Scientist: A phenylalanine sits on a loop beside the largely helical site on our target, an anti-sigma factor antagonist from Actinomycetes. The binder is a nanobody, numbered sequentially along its chain.

The target sequence, possibly a single domain, is: MKQLQQRTTYVQSIPVVSLSGEIDMMSSAPVTSNLAALLDRKPPALVVDLREVRFFGSGGIRTLVETQNTADELGVRFGVVSDSRIVLRPLQMTAVDQLLLIFGSVDNAVTALANTR

The starting nanobody is: EVQLVESGGGVVQPGGSLRLSCAASGFTSGSYFDYWYRQAAGIERELIAYILDGGLSRYVDSVKGRFTISRDNSENTMYLQMNSLRAEDTGLYYCARGPFSDEDAQSDDDDNFHWGQGTLVTVSS

Modelled complex:
Amino acid sequence: MKQLQQRTTYVQSIPVVSLSGEIDMMSSAPVTSNLAALLDRKPPALVVDLREVRFFGSGGIRTLVETQNTADELGVRFGVVSDSRIVLRPLQMTAVDQLLLIFGSVDNAVTALANTR
Amino acid sequence: EVQLVESGGGVVQPGGSLRLSCAASGFTSGSYFDYWYRQAAGIERELIAYILDGGLSRYVDSVKGRFTISRDNSENTMYLQMNSLRAEDTGLYYCARGPFSDEDAQSDDDDNFHWGQGTLVTVSS
């Protein structure tokens, strides 16, 4: 059984959740719950870093869509970080990427999302 | 063999409503992601809304609050309820379906979308 790991750090008061391992239907629910809990605190923004993810399936897609919807409801900006085909390809193939903010690095995401203008 | 058929397009006045249907046939049992796109004359087809397995949906800003995507799995039919229609909503509306499984995340296959033929919506006074 492959384990997904989550690690939360803060950059400029923005929570950054770094995921590693495999995101599928079995492993995604704890991620969704953690992201929702962070959003409820109404941080300046929320970033999820997927650069260490080795498998990204439909459960991961659902987590990102659900998190973006929750972020929209709460007025919190949400960013996704990935530079790999493992994550970017499924998002592109499903067109889900068209309604997400996707960055190549955490630094780029934090810079863009910390800018309230 | 697989087929998506749109219906419900027509001519309507500004402020009016239409409900588009997309009937799917020939698809195997499974989870599907469903989409509405539209194409105005002279522009590329644009995504306007999608609905994922389990009912999660998102919309582009230009239709949010006016359009609602929904899905009836028992009838294998997806819908787009369009309210408060405007002249800029005029165009050919396409439904699309993209099957996606965890195995698709590892696939080299570049083209998973199935498209309908379109239904015309004209909003004019």

How do they meet?

Colleague: Every structure and outcome here is a computed prediction, with nothing measured in an assay. The binder's CDR2 lies along the target helix carrying R62, V65, N69 and D72. CDR1 rests on target T94, while CDR3 reaches target S58, R89 and that phenylalanine, F55. Each trial makes one swap in the reference, meaning the best binder so far.

Scientist: Frankly, is F113R in CDR3 bad news for binding?

Colleague: No, good news: predicted binding rises, and this becomes the reference. The phenylalanine only grazes target M93, and the arginine grazes M93 and A95. Elsewhere, binder R58 gains packing on target N69 and binder A105 on target G57, but binder L52 leaves target V65 and binder D102 nears the like-charged target D24. These mixed changes don't clearly explain the gain.

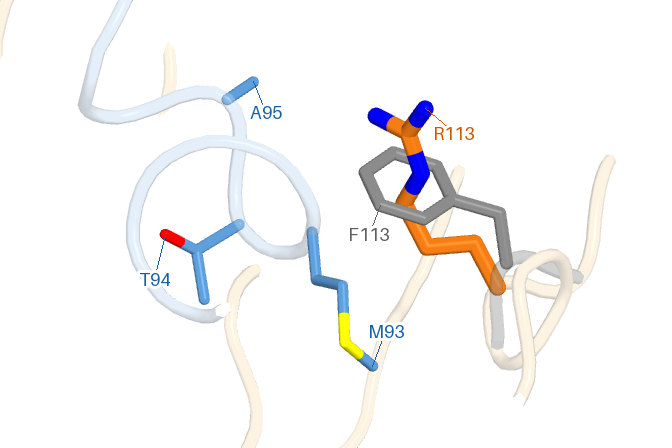
F113R near target M93, T94 and A95, with the old side chain grey, the new one orange and target residues blue. Throughout, dashed lines are the polar contacts of just the one model drawn; the text goes by what most predictions agree on, which may be fewer bonds.

Scientist: Does F33D in CDR1 favour binding or disfavour it?

Colleague: It strongly disfavours it in the prediction, so F33 stays. The ring lies against target I61, T94 and V96, whereas the aspartate variant can't be placed reliably on the target. Burying a charge in that mostly nonpolar patch is probably costly.

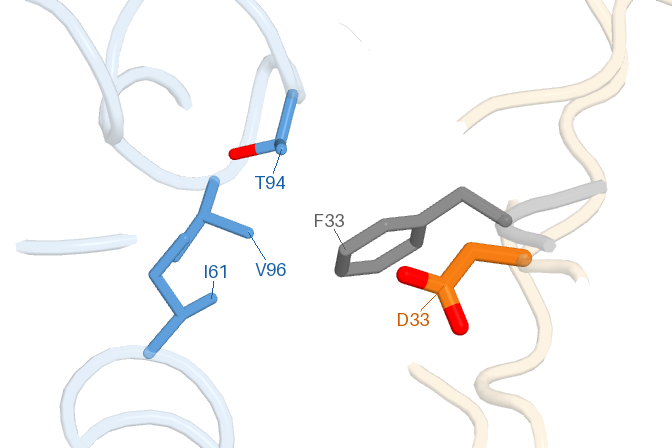
F33D laid onto the earlier design's pose, with target I61, T94 and V96.

Scientist: Suppose I say N112W in CDR3 would impair recognition of the target. True?

Colleague: Not true; predicted recognition stays steady, and the reference stands. Asparagine just brushes target M93, while tryptophan hydrogen-bonds to its backbone and presses against M93 and T94. Binder R58 loses its packing on target N69, which may offset the added contact.

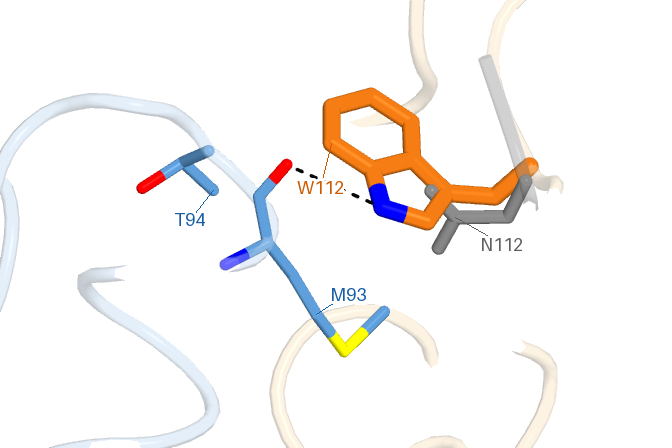
N112W beside target M93 and T94.

Scientist: Is A105L, also in CDR3, bad news?

Colleague: No, modelled binding rises, and the swap joins the reference. Alanine touches target G57 and P90. Leucine keeps G57, trades P90 for S58 and I61, and makes a backbone hydrogen bond to target R89. Binder D102 also moves clear of target D24. The larger nonpolar side chain plausibly fills this space better.

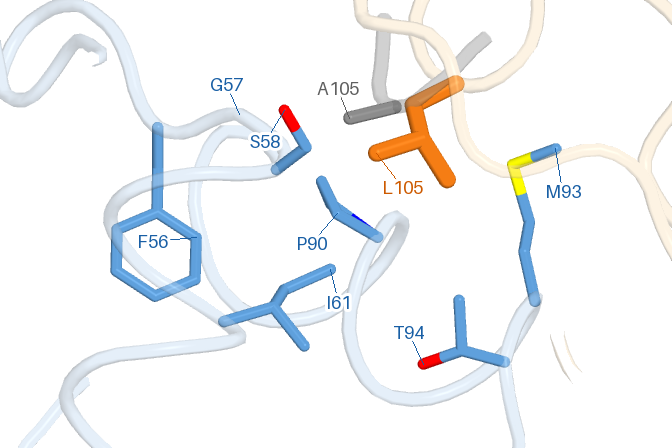
A105L among target G57, S58, I61 and P90.

Scientist: Does D110S in CDR3 favour binding or disfavour it?

Colleague: Neither, the prediction suggests, so the reference keeps D110. Its salt bridge with target R89 gives way to a glancing touch from serine. Binder D53 also loses a salt bridge with target R62. New contacts may compensate: binder F100 meets R62, and binder Q106 hydrogen-bonds to the backbone of target F56.

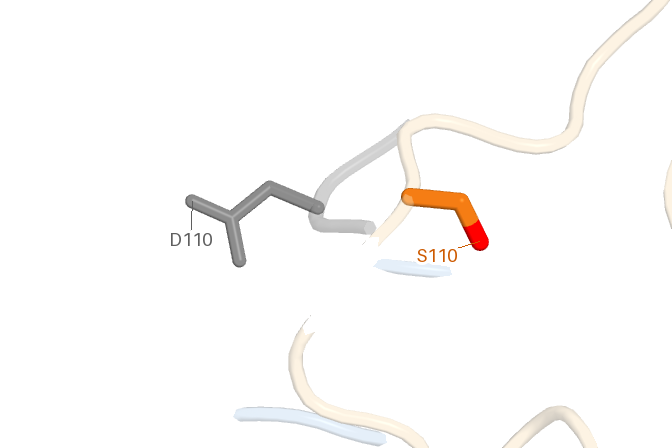
D110S, with the old binder laid onto the new pose.

Scientist: D110F would impair recognition. True?

Colleague: Not true; computed recognition holds level, and the reference is unchanged. The ring gives up the salt bridge but lies against target R89, Q92 and M93, and binder F100 again reaches target R62. Packing seems as acceptable here as charge pairing.

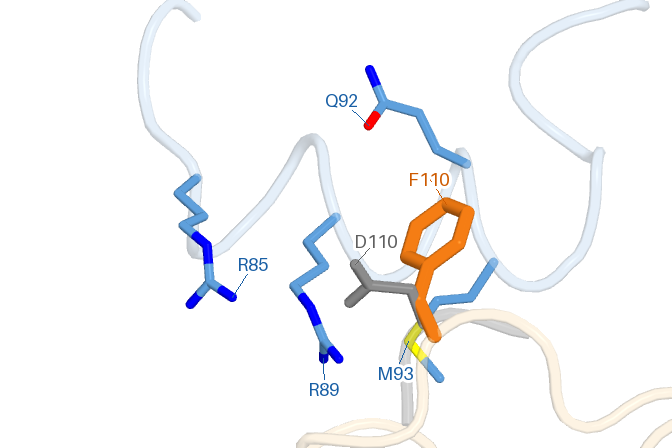
D110F with target R85, R89, Q92 and M93.

Scientist: Plainly, is L105P bad news for binding?

Colleague: Yes, predicted binding suffers badly, so leucine stays. Proline sits against target F55 and P90, abandoning G57, S58, I61 and the hydrogen bond to R89. Binder D102 and Q106 both come off F55, with Q106 moving to target I86, and binder F33 leaves target V96. Proline's constrained backbone probably reshapes the loop.

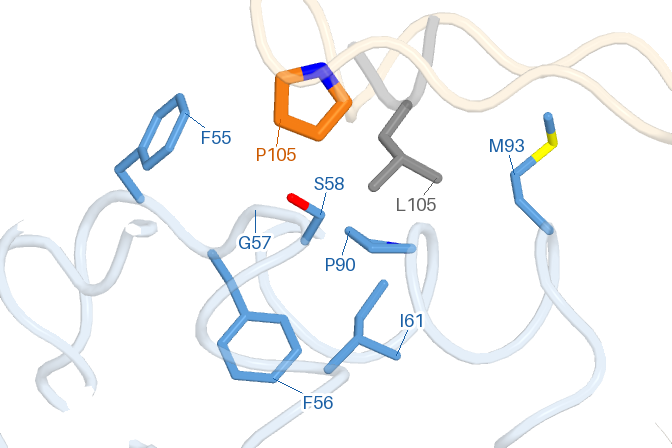
L105P among target F55, G57, S58, I61 and P90.

Scientist: Does R58G in CDR2 favour binding or disfavour it?

Colleague: It disfavours predicted binding and is dropped. Arginine runs along target V65 and Q68, hydrogen-bonds to N69 and forms a salt bridge with D72. Glycine manages only faint contact with target L99. Binder F100 picks up target R62, apparently too little to replace a side chain that supplies both packing and polar partners.

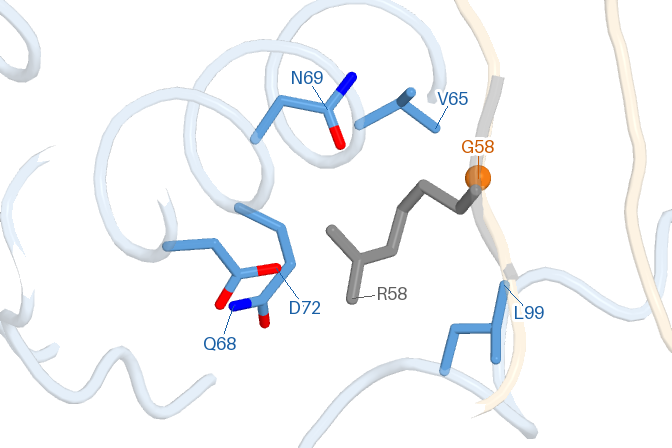
R58G with target V65, Q68, N69, D72 and L99.

Scientist: Is it true that Q106M in CDR3 would impair recognition?

Colleague: No, recognition is expected to stay steady, and the reference keeps Q106. Both side chains rest on target F55, suggesting that reaching the ring matters more than having a polar tip.

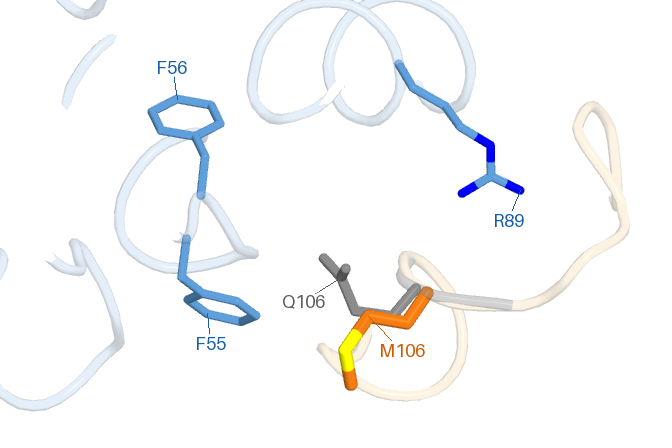
Q106M near target F55, F56 and R89.

Scientist: Is F100P in CDR3 bad news?

Colleague: Yes, modelled binding falls sharply, so F100 stays. Its ring lies on target S58 and I61, while proline holds no lasting contact. Binder F33 loses target V96, and binder L105 loses its hydrogen bond to target R89, although binder D108 gains bonds to target R85 and R89. The missing ring and the stiffer backbone could both contribute.

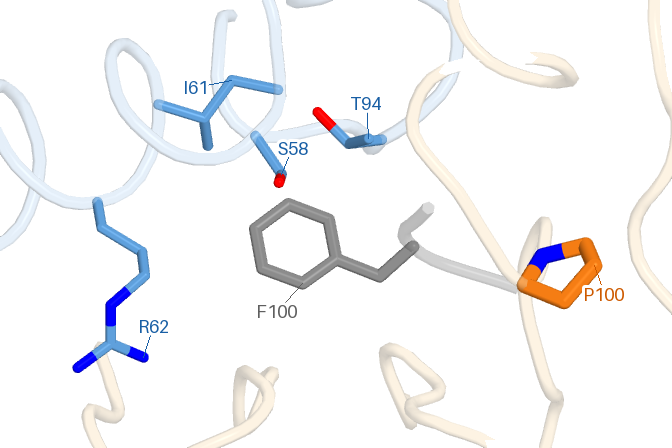
F100P with target S58, I61, R62 and T94.

Scientist: Is binding favoured or disfavoured by D110L?

Colleague: Neither, as computed, and the reference stands. Leucine replaces the salt bridge with packing against target R89 and M93, and the backbone of binder D108 hydrogen-bonds to R89. With serine, phenylalanine and leucine all tolerated, the charge here looks dispensable.

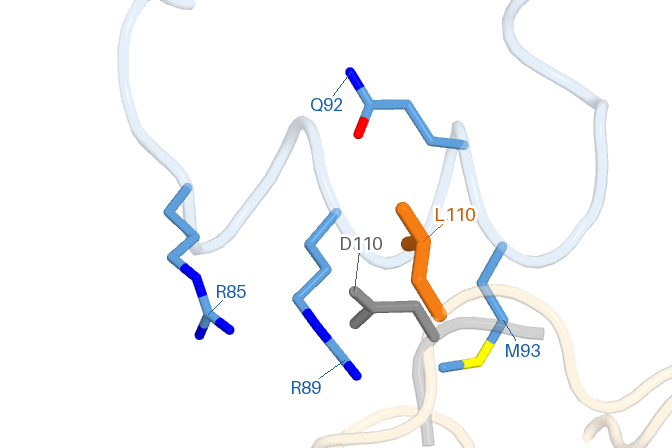
D110L beside target R85, R89, Q92 and M93.

Scientist: R58I would impair recognition. True?

Colleague: True, predicted recognition is severely impaired, so arginine stays. Isoleucine touches target V65 and L99 but cannot replace the bonds to N69 and D72. Binder D53 loses its salt bridge with target R62, and binder L105 its hydrogen bond to target R89. Both replacements suggest that arginine's polar end matters, and these wider losses may be why isoleucine fares worse than glycine.

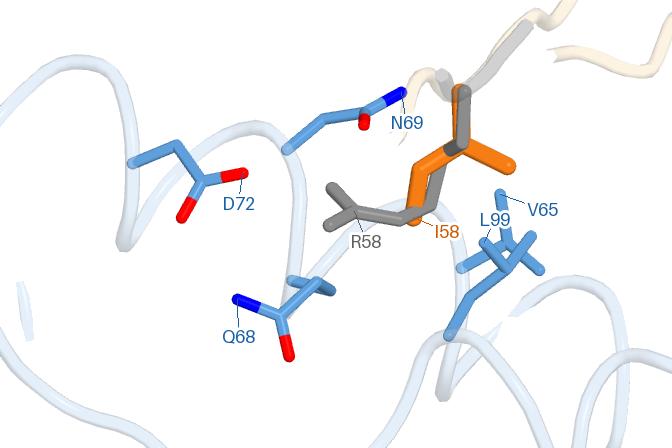
R58I with target V65, Q68, N69, D72 and L99.

Scientist: Is D53E in CDR2 bad news for binding?

Colleague: No, it's neutral news in the prediction, and D53 remains. Glutamate keeps the backbone hydrogen bond to target R62 but loses the salt bridge, while binder D108 gains a backbone hydrogen bond to target R89. That salt bridge appears to be optional too.

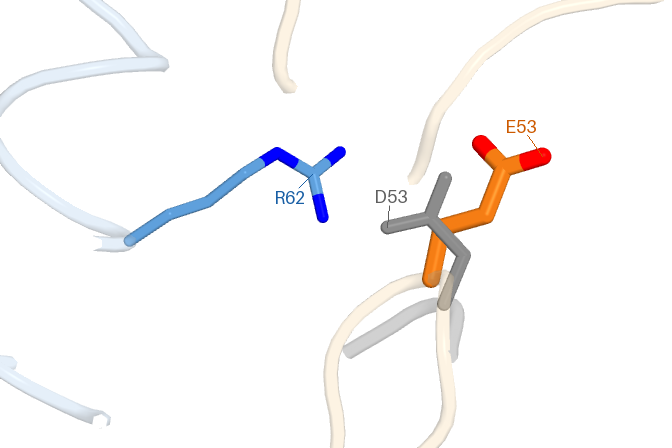
D53E beside target R62.

Scientist: Does F33I favour binding or disfavour it?

Colleague: It favours predicted binding and enters the reference. Phenylalanine presses on target I61, T94 and V96, whereas isoleucine only skims the latter two. Binder L52, L56 and F100 all gain packing on target R62, although binder D53 loses its salt bridge there and binder L105 leaves target I61. Perhaps a smaller side chain lets neighbouring loops settle, provided it is nonpolar, unlike aspartate.

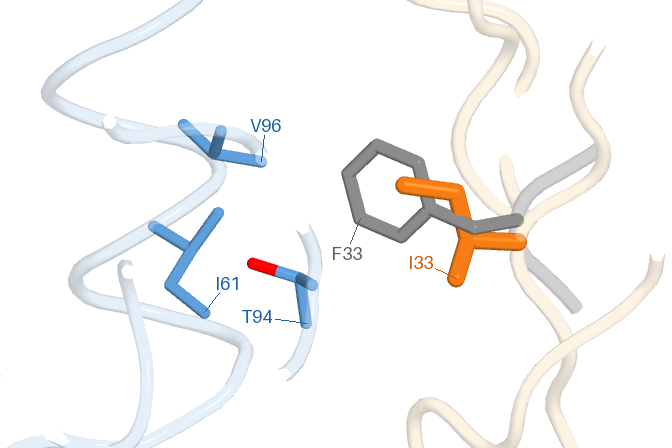
F33I with target I61, T94 and V96.

Scientist: Suppose I claim D108S in CDR3 would impair recognition. True?

Colleague: Not true; modelled recognition is about the same, so the reference holds. Aspartate and serine each make only glancing contact with target R89, so there seems little to lose.

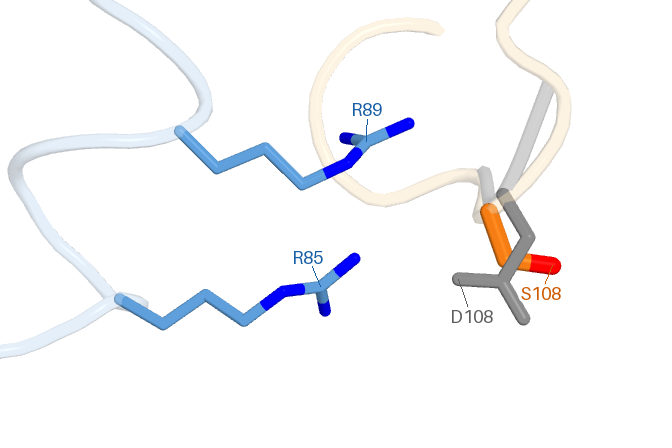
D108S near target R85 and R89.

Scientist: And is D108P bad news?

Colleague: No, it's neutral for predicted binding, and D108 stays. The light touch on target R89 becomes a backbone hydrogen bond, with no evident benefit. This part of the loop apparently accommodates even proline.

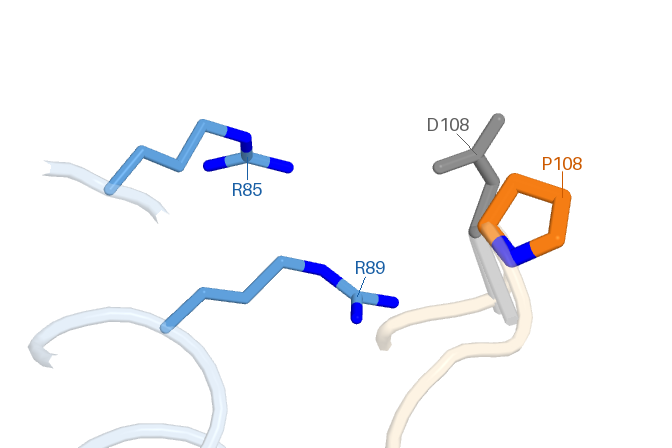
D108P near target R85 and R89.

Scientist: Which design comes out best overall?

Colleague: The one carrying F113R, A105L and F33I. Its predicted binding is far better than the starting design's, and its interface is modelled with confidence.

Its sequence is: EVQLVESGGGVVQPGGSLRLSCAASGFTSGSYIDYWYRQAAGIERELIAYILDGGLSRYVDSVKGRFTISRDNSENTMYLQMNSLRAEDTGLYYCARGPFSDEDLQSDDDDNRHWGQGTLVTVSS

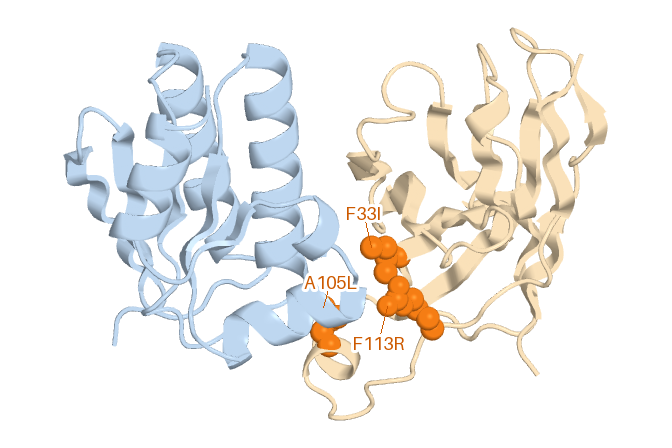
The whole final complex, with the target pale blue, the binder pale orange and the side chains that differ from the start as orange spheres.

Scientist: So what does this target want from a binder?

Colleague: The predictions favour arginine at binder position 58, reaching target N69 and D72, with phenylalanine at binder 100 and leucine at 105 covering the target surface from G57 to R62. At binder 33 they favour a nonpolar side chain, isoleucine over phenylalanine. At binder 113 they prefer arginine to phenylalanine, for unclear reasons. Binder Y35, L47, Y50, L52, L56 and D102 also line the modelled interface, though no swap tests them.

They disfavour aspartate at binder 33, glycine or isoleucine at 58, and proline at 100 or 105. Binder positions 53, 106, 108, 110 and 112 tolerate the swaps tried, so an extra contact or a salt bridge there is no reason in itself to expect stronger binding.